Designing an antibody against a pilus biosynthesis protein Q domain

How does an antibody grip a site made largely of loops, where aromatic rings lie among charged side chains and exposed backbone? It has to cover the greasy surfaces while finding partners for the polar groups it buries. The target here is the toxin co-regulated pilus biosynthesis protein Q C-terminal domain-containing protein from Gammaproteobacteria, possibly just one domain of it.

Target sequence: MSLLPMADAVSDEKDVKVAKRIIAEKQLVGAANNTKWNELISEMRELPNPPCYRTKVVNGYISGWDSEWYYHLPFPLLNVEWIDIELTETVLTLVRKIGFEFETTKSTIRVWGYFPKCYESFGEEYT

Starting antibody Fv: VH: QVQLVQSGAEVKKPGASVKVSCKGSGYTFTNSAIHWVRQAPGQRLEWIGEIVTYNGGAKYNQKFKGRVTLTVDISASTAYMELSSLRSEDTAVYYCARLEDYDSNALAIWGQGTLVTVSS VL: DVVMTQSPLSLPVTPGEPASISCRSSQSIEINGVITFLNWYLQKPGQSPQLLIYGASNRASGVPDRFSGSGSGTDFTLKISRVEAEDVGVYYCMQSLRSPYTFGQGTKVEIK

Folding the sequences together gives this model.
């Protein structure tokens, strides 16, 4: 079968347990679920020129920017505190359609995986 | 003080493998990725790949496909780069580095470099 | 792969005078013209590279204000307003948007 596995289907059980412990310790409440993540990933991979993104994981890791929307994602996706995505009209329409909690800057869309929202000090203003 | 400290120089014959270590200190090792970059004598810097330390996920420059392996030992706060099937053109200084600025993927913190010499 | 092209490749300078280094990418390395993945490094003789400028125009911590970066899209410039003896070395631009990350050829700056 040539279809890619669902989000977190290929994740090590140990990595999932570590993620759940951190989520509980930080008292995080879900803002997105695997259905929403799977839909986002599928839509991004179907674009002829997939947008760039970066991710924050609940352990504090923040990735560099990338455009590979499966193999470079930081599985398990239940770890994902937020994903920043290159702001385009197409991406914004998809993020709204899927029903994510999100915010925009001049250049990016931040899609939230959890509450409470945590903001980093980057050089770009949030509006 | 954030530091990356690498293992010492290596001399290898063609066909052998080399494993270079990079120990991080002064920061939370699992909150970062370690990048590897090399520089052959008189040549430009060349990106080899990166490894996400908390889960061992690695990305590679396809030029090195099948010859490079990146690993981590979290308990030792150490990343490793292994390059196999060495050729004379693999003679270079090998650096580890990590990001500082999340908006531009800039490599801000660098190890001191490890000279790998491949000669018959 | 994104090709990064620097000019000049050799730049002898008189101390106290300005210097300018050009870097051109084979494709755009920006997100929405706002986030730019162009970084500048200095590699002094016998040392590891050190970050000077990130995001085309932002000075890294501890970098003197005589260094400045500018440019957008595919054309970028590093300027040194007044070259000092400690600025000798090879300057590299790097793009970090598209895998693999790629560097320019280097510009060797040396005192006349």
């Amino acid at each position: 079968m040539s279809l890619l596995p669902m989000a977190d289907a290929v994740s090590d059980e140990k990595d999932v347990k570590v993620a759940k412990r951190i989520i509980a310790e930080k008292q995080l409440v879900g803002a997105a679920n695997n259905t929403k993540w799977n839909e986002l990933i599928s839509e991004m991979r179907e674009l002829p020129n997939p947008p760039c993104y970066r991710t924050k994981v609940v352990n504090g890791y923040i990735s560099g920017w990338d455009s590979e929307w499966y193999y470079h994602l930081p599985f398990p996706l239940l770890n994902v505190e937020w994903i920043d995505i290159e702001l385009t009209e197409t991406v914004l329409t998809l993020v709204r359609k899927i029903g994510f909690e999100f915010e925009t800057t001049k250049s990016t869309i931040r899609v939230w995986g959890y509450f409470p929202k945590c903001y980093e000090s980057f050089g770009e203003e949030y509006t | 003080q954030v530091q990356l400290v690498q293992s010492g120089a290596e001399v290898k014959k063609p066909g052998a493998s080399v494993k270079v270590s990079c120990k991080g200190s002064g920061y939370t090792f699992t909150n970062s990725a370690i990048h590897w970059v090399r520089q052959a004598p008189g040549q430009r810097l060349e990106w080899i790949g990166e490894i996400v330390t908390y889960n061992g996920g690695a990305k590679y420059n396809q030029k090195f496909k099948g010859r490079v392996t990146l690993t981590v030992d979290i308990s030792a706060s150490t990343a490793y780069m292994e390059l196999s099937s060495l050729r004379s053109e693999d003679t270079a200084v090998y650096y580890c580095a990590r990001l500082e600025d999340y908006d531009s993927n800039a490599l801000a913190i660098w190890g001191q470099g490890t000279l790998v010499t491949v000669s018959s | 792969d994104v090709v990064m092209t620097q000019s000049p490749l050799s730049l002898p300078v008189t101390p106290g005078e300005p210097a300018s280094i050009s870097c051109r990418s084979s494709q755009s390395i920006e997100i929405n013209g706002v986030i730019t993945f162009l970084n500048w490094y200095l590699q002094k003789p016998g040392q590891s590279p050190q970050l000077l400028i990130y995001g085309a125009s932002n000075r890294a911590s501890g970098v003197p204000d005589r260094f400045s970066g500018s440019g957008s899209g595919t054309d970028f410039t590093l300027k040194i307003s007044r070259v000092e003896a400690e600025d000798v070395g090879v300057y590299y631009c790097m793009q970090s948007l598209r895998s693999p990350y790629t560097f320019g050829q280097g510009t060797k700056v040396e005192i006349k």

All structures and binding effects described here are computed, not measured. Antibody residues carry H: for the heavy chain or L: for the light, target residues have no prefix, and numbering is sequential along each chain. Each round makes replacements in the parent sequence, the best design so far.

True or false: H:D103T would cost the antibody some binding. False; predicted binding is retained, and the parent sequence stays. In CDR-H3, H:Asp103 forms a salt bridge with Arg54, rests against Phe122 and hydrogen-bonds to the Gly123 backbone. Threonine only grazes Arg54 and Trp65, but new CDR-H1 contacts with Asn59 and Tyr61 may compensate.

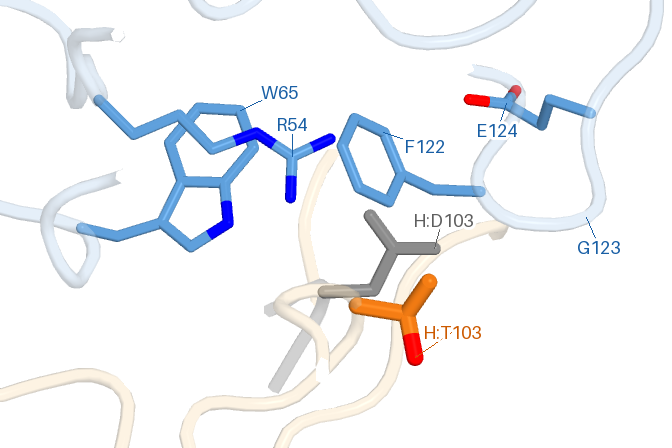
H:D103T near Arg54, Phe122 and Gly123, with the old side chain gray, the new one orange and target residues blue. In every panel, a dashed line is a polar contact in that particular model; the description keeps to bonds found in a majority of the models.

What happens if we go with H:N55T + L:I31V? Predicted binding gets much weaker. In the parent sequence, H:Asn55 of CDR-H2 brushes Phe75, while L:Ile31 of CDR-L1 lies against Trp65 and Glu86. Shorter valine might loosen that packing, but the variant cannot be placed reliably on the target, so the cause is unresolved.

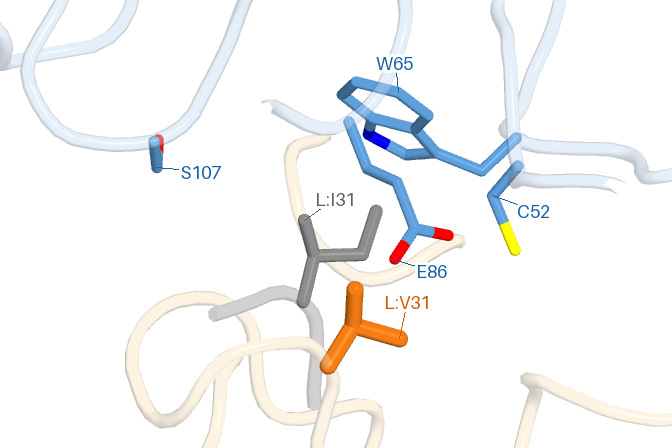
L:I31V near Cys52, Trp65 and Glu86.

Should H:D103N go into affinity maturation? It is optional; modelled binding seems unaffected, and the parent sequence stays. Asparagine trades the Arg54 salt bridge for a hydrogen bond and also bonds to the Phe122 backbone, suggesting that a negative charge is dispensable here.

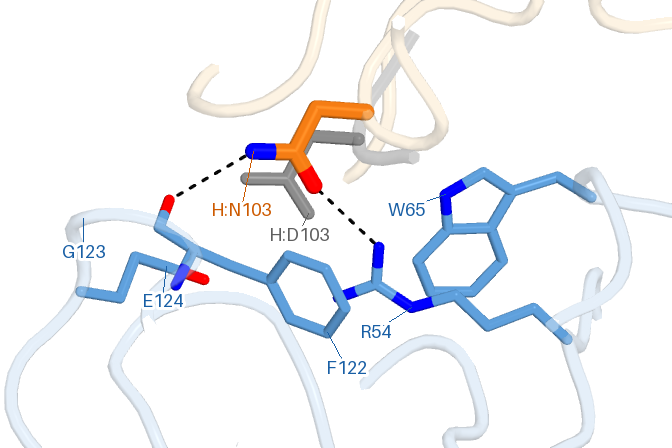
H:D103N near Arg54, Phe122 and Gly123.

Does H:D101Y + L:I35L cost us anything? No, it gains predicted binding and becomes the parent sequence. Neither aspartate nor tyrosine at H:101 touches the target steadily. In CDR-L1, leucine keeps isoleucine's contact with Ser107 and reaches Trp65, a good partner for a hydrophobic side chain, while H:Tyr102 picks up Ser63. Either replacement could be responsible.

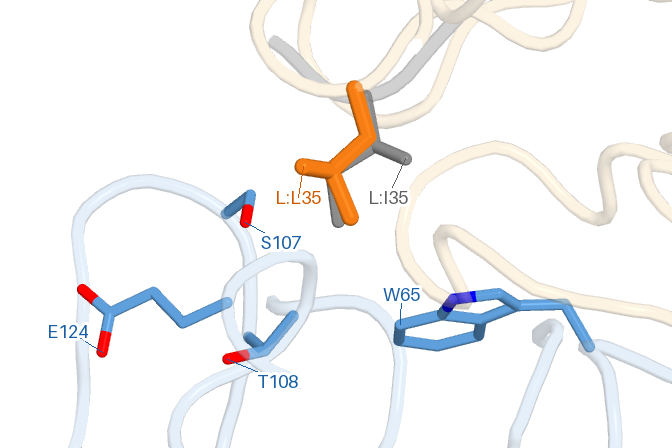
L:I35L near Trp65 and Ser107.

Is H:N31Y + H:D103N likely to hurt the interaction? No, it is expected to help, and both are carried forward. In CDR-H1, tyrosine keeps asparagine's Gly60 contact and adds a backbone-to-backbone hydrogen bond with Ile62. H:Asn103 swaps the Arg54 salt bridge for a hydrogen bond and meets Glu125, while H:Tyr102 gains backbone hydrogen bonds to Arg54 and Trp65. H:D103N alone was neutral earlier, which hints at the tyrosine or the combination.

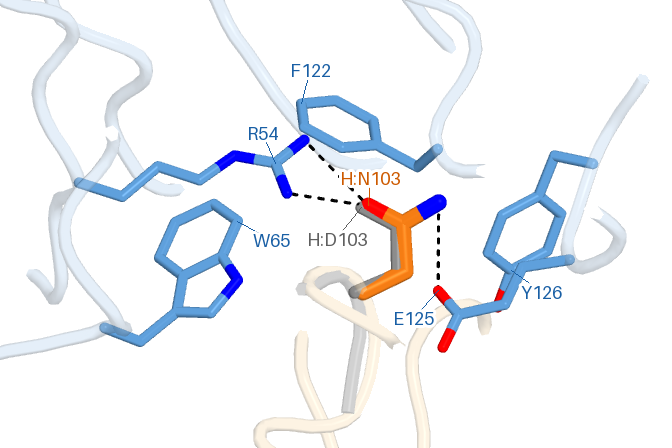
H:D103N near Arg54, Trp65 and Glu125.

True or false: H:N103R would cost some binding. True, and the predicted loss is large. Arginine reaches the acidic Glu124 and Glu125 but gives up the hydrogen bond to Arg54, as does H:Tyr102. A long cation probably sits poorly beside Arg54, where compact acidic or neutral residues are tolerated.

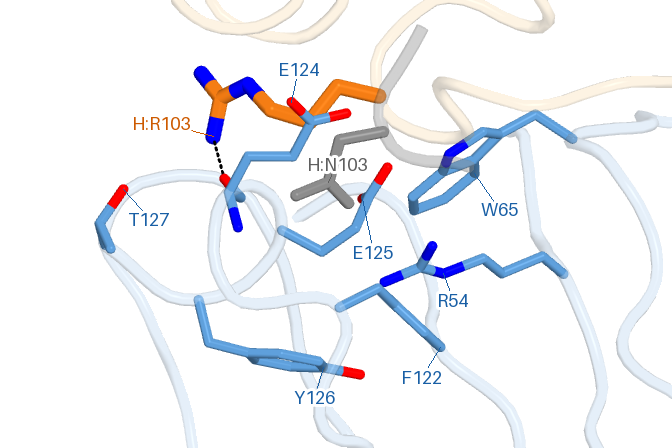
H:N103R near Arg54, Glu124 and Glu125.

What happens with H:S104Y? Computed binding gets weaker. This CDR-H3 serine skims Glu125, whereas tyrosine finds no lasting partner. H:Asn103 even gains a backbone hydrogen bond to Trp65, so the contacts do not explain the decline.

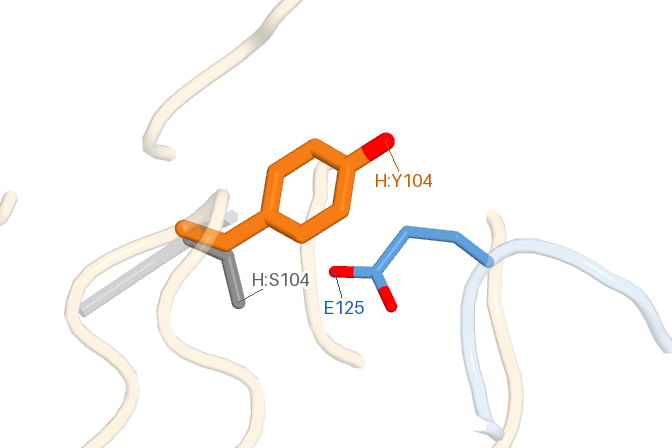
H:S104Y near Glu125.

Should H:Y31K + L:V34I be taken forward? No; it seems to undermine predicted binding. Lysine still meets Gly60 but lacks the backbone bond with Ile62. In CDR-L1, isoleucine touches Lys106 and Ser107 just as valine does. H:Tyr102 also loses its bond to Trp65 and L:Leu35 leaves Ser107, so the damage may be spread across both chains.

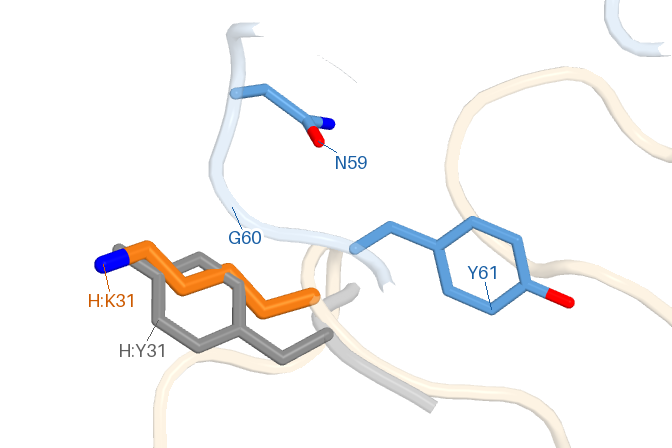
H:Y31K near Asn59, Gly60 and Tyr61.

Does H:Y31Q + H:V52N cost us anything? Yes, modelled binding falls. Glutamine keeps Gly60 and bonds to the Asn59 backbone, but the Ile62 bond disappears again. In CDR-H2, asparagine takes valine's place against Tyr61, perhaps too polar a partner for that ring. New contacts from H:Tyr54 to Asn59 and Asn79 do not rescue the pair.

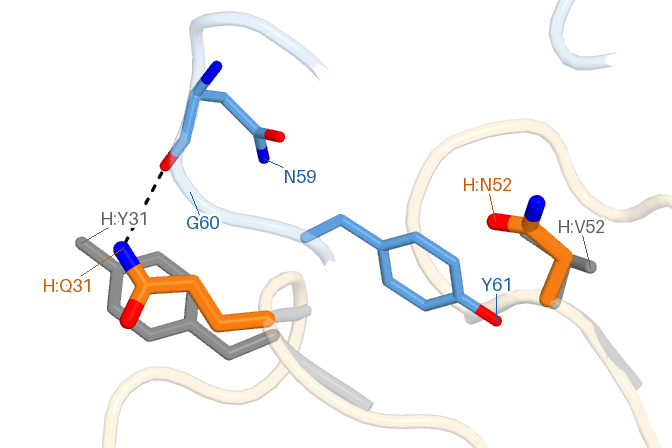
H:Y31Q + H:V52N near Asn59, Gly60 and Tyr61.

Could you tell me whether L:I31H is likely to hurt? No, it is predicted to help, and it joins the parent sequence. Isoleucine lies against Trp65, Glu86 and Ser107; histidine fits against Pro51, Cys52 and Glu86 and hydrogen-bonds to that glutamate. A ring that can donate a hydrogen bond plausibly suits this partly acidic patch. The whole antibody also shifts: H:Tyr101 takes over Arg54, Ile62 and Phe122 from H:Tyr102, and H:Asn103 settles against Trp65.

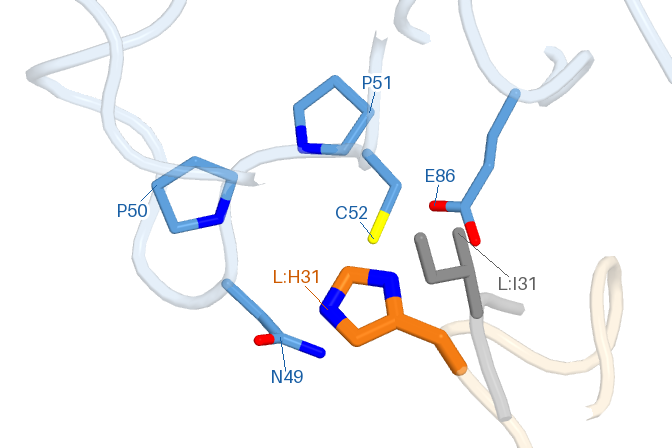
L:I31H near Pro51, Cys52 and Glu86, with the old binder laid onto the new pose.

True or false: H:Y101D + L:V34G would cost some binding. True, predicted binding drops. Aspartate loses tyrosine's backbone bond to Arg54 and its packing against Ile62, and hardly reaches Phe122. Glycine gives up valine's Ser107 contact and most of its hold on Glu86. Both remove hydrophobic surface, so either could account for the loss.

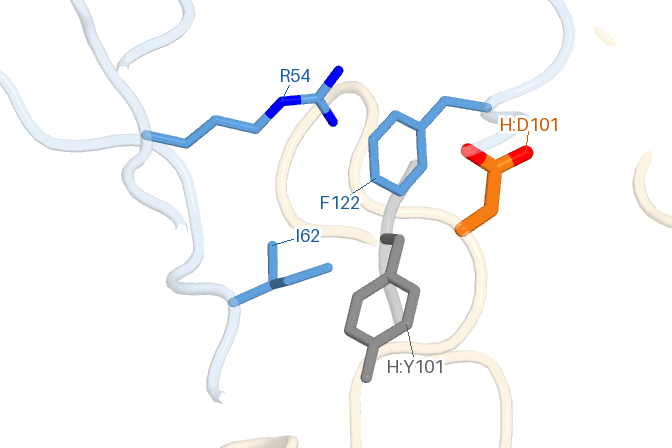
H:Y101D near Arg54, Ile62 and Phe122.

What happens if we go with H:T53P + L:H31I? Computed binding gets far weaker. Restoring isoleucine removes histidine's bond to Glu86, and the antibody shifts, with H:Tyr102 again engaging Arg54 in place of H:Tyr101. Proline loses threonine's faint contact with Tyr61 and may also strain CDR-H2, adding to the cost of undoing the histidine.

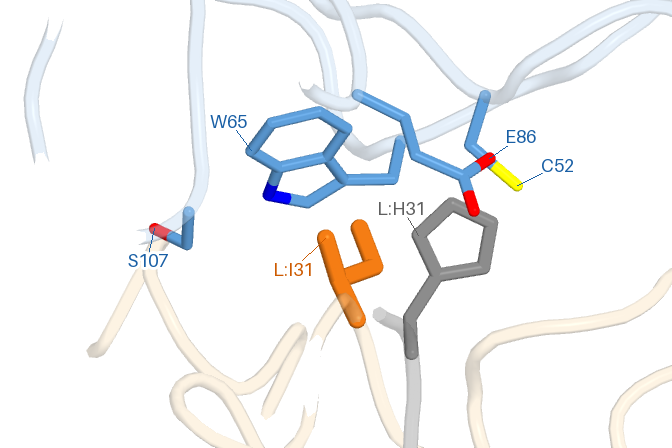
L:H31I near Cys52, Trp65 and Glu86, with the old binder laid onto the new pose.

Should H:Y54F + L:L35N go into affinity maturation? No; it seems to undermine predicted binding severely. In the parent sequence, H:Tyr54 covers Val57 and Tyr61, and L:Leu35 covers Trp65 and Glu86. Phenylalanine removes a hydroxyl, and asparagine puts a polar amide where leucine meets the tryptophan. Either might matter, but no dependable model of this complex emerges.

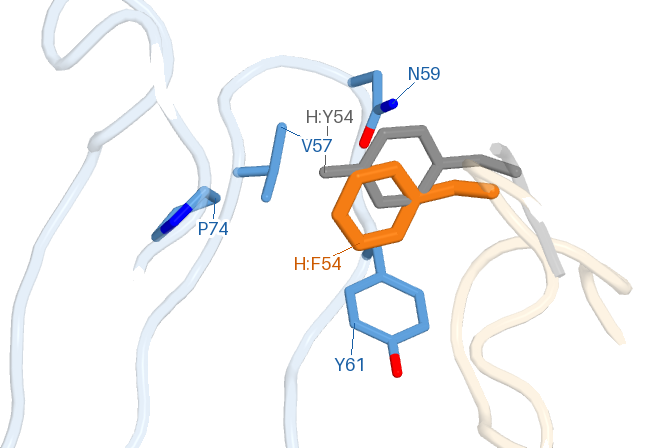
H:Y54F near Val57 and Tyr61, with the variant laid onto the earlier design's pose.

Does H:S104T cost us anything? No cost; modelled binding holds, and the parent sequence stays. Threonine, like serine, only brushes Trp65, so there seems to be room for its methyl group. H:Tyr102 regains Phe122 as H:Asn103 leaves Trp65.

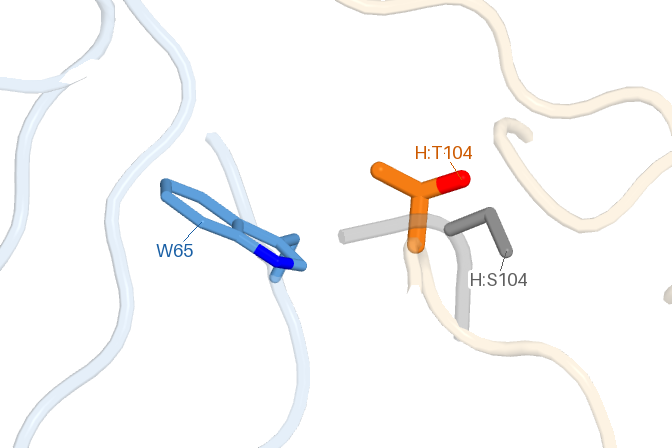
H:S104T near Trp65.

Which design comes out best? It is H:N31Y + H:D101Y + H:D103N + L:I31H + L:I35L, which has a confidently modelled interface and is predicted to bind far better than the start.

Final sequence: VH: QVQLVQSGAEVKKPGASVKVSCKGSGYTFTYSAIHWVRQAPGQRLEWIGEIVTYNGGAKYNQKFKGRVTLTVDISASTAYMELSSLRSEDTAVYYCARLEYYNSNALAIWGQGTLVTVSS VL: DVVMTQSPLSLPVTPGEPASISCRSSQSIEHNGVLTFLNWYLQKPGQSPQLLIYGASNRASGVPDRFSGSGSGTDFTLKISRVEAEDVGVYYCMQSLRSPYTFGQGTKVEIK

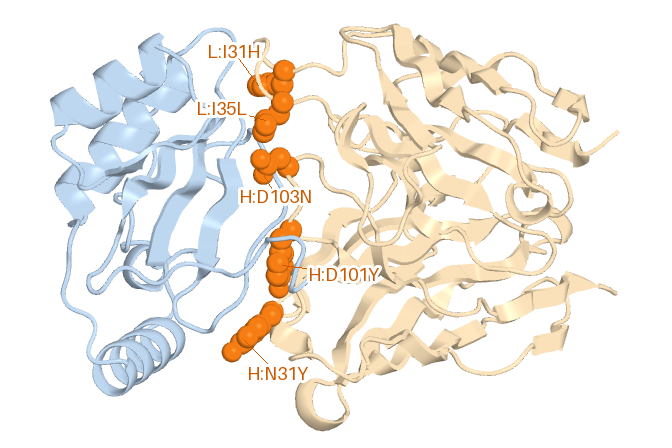
The final complex, with the target pale blue, the antibody pale orange and side chains that differ from the start as orange spheres.

What does this target want from a binder? In the light chain, the predictions favor histidine at L:31, packing by Pro51 and Cys52 while bonding to Glu86; this is the only gain traced to a single replacement. They also favor hydrophobic cover from L:Val34, L:Leu35 and L:Phe37 around Trp65 and Glu86. In the heavy chain, they favor tyrosine at H:31 beside Gly60, tyrosine at H:101 against Ile62 and Phe122, and H:Val52 and H:Tyr54 over Tyr61, though this evidence comes from paired replacements. H:Lys59 pairs with Asp66, and H:Tyr102, H:Asn105 and L:Asn32 supply hydrogen bonds, but these, like L:Phe37, are never varied.

The predictions also favor compact polar residues at H:103 and H:104, and argue against arginine at the first or tyrosine at the second. Less certainly, they warn against proline at H:53 and against making the hydrophobic contact residues smaller or more polar.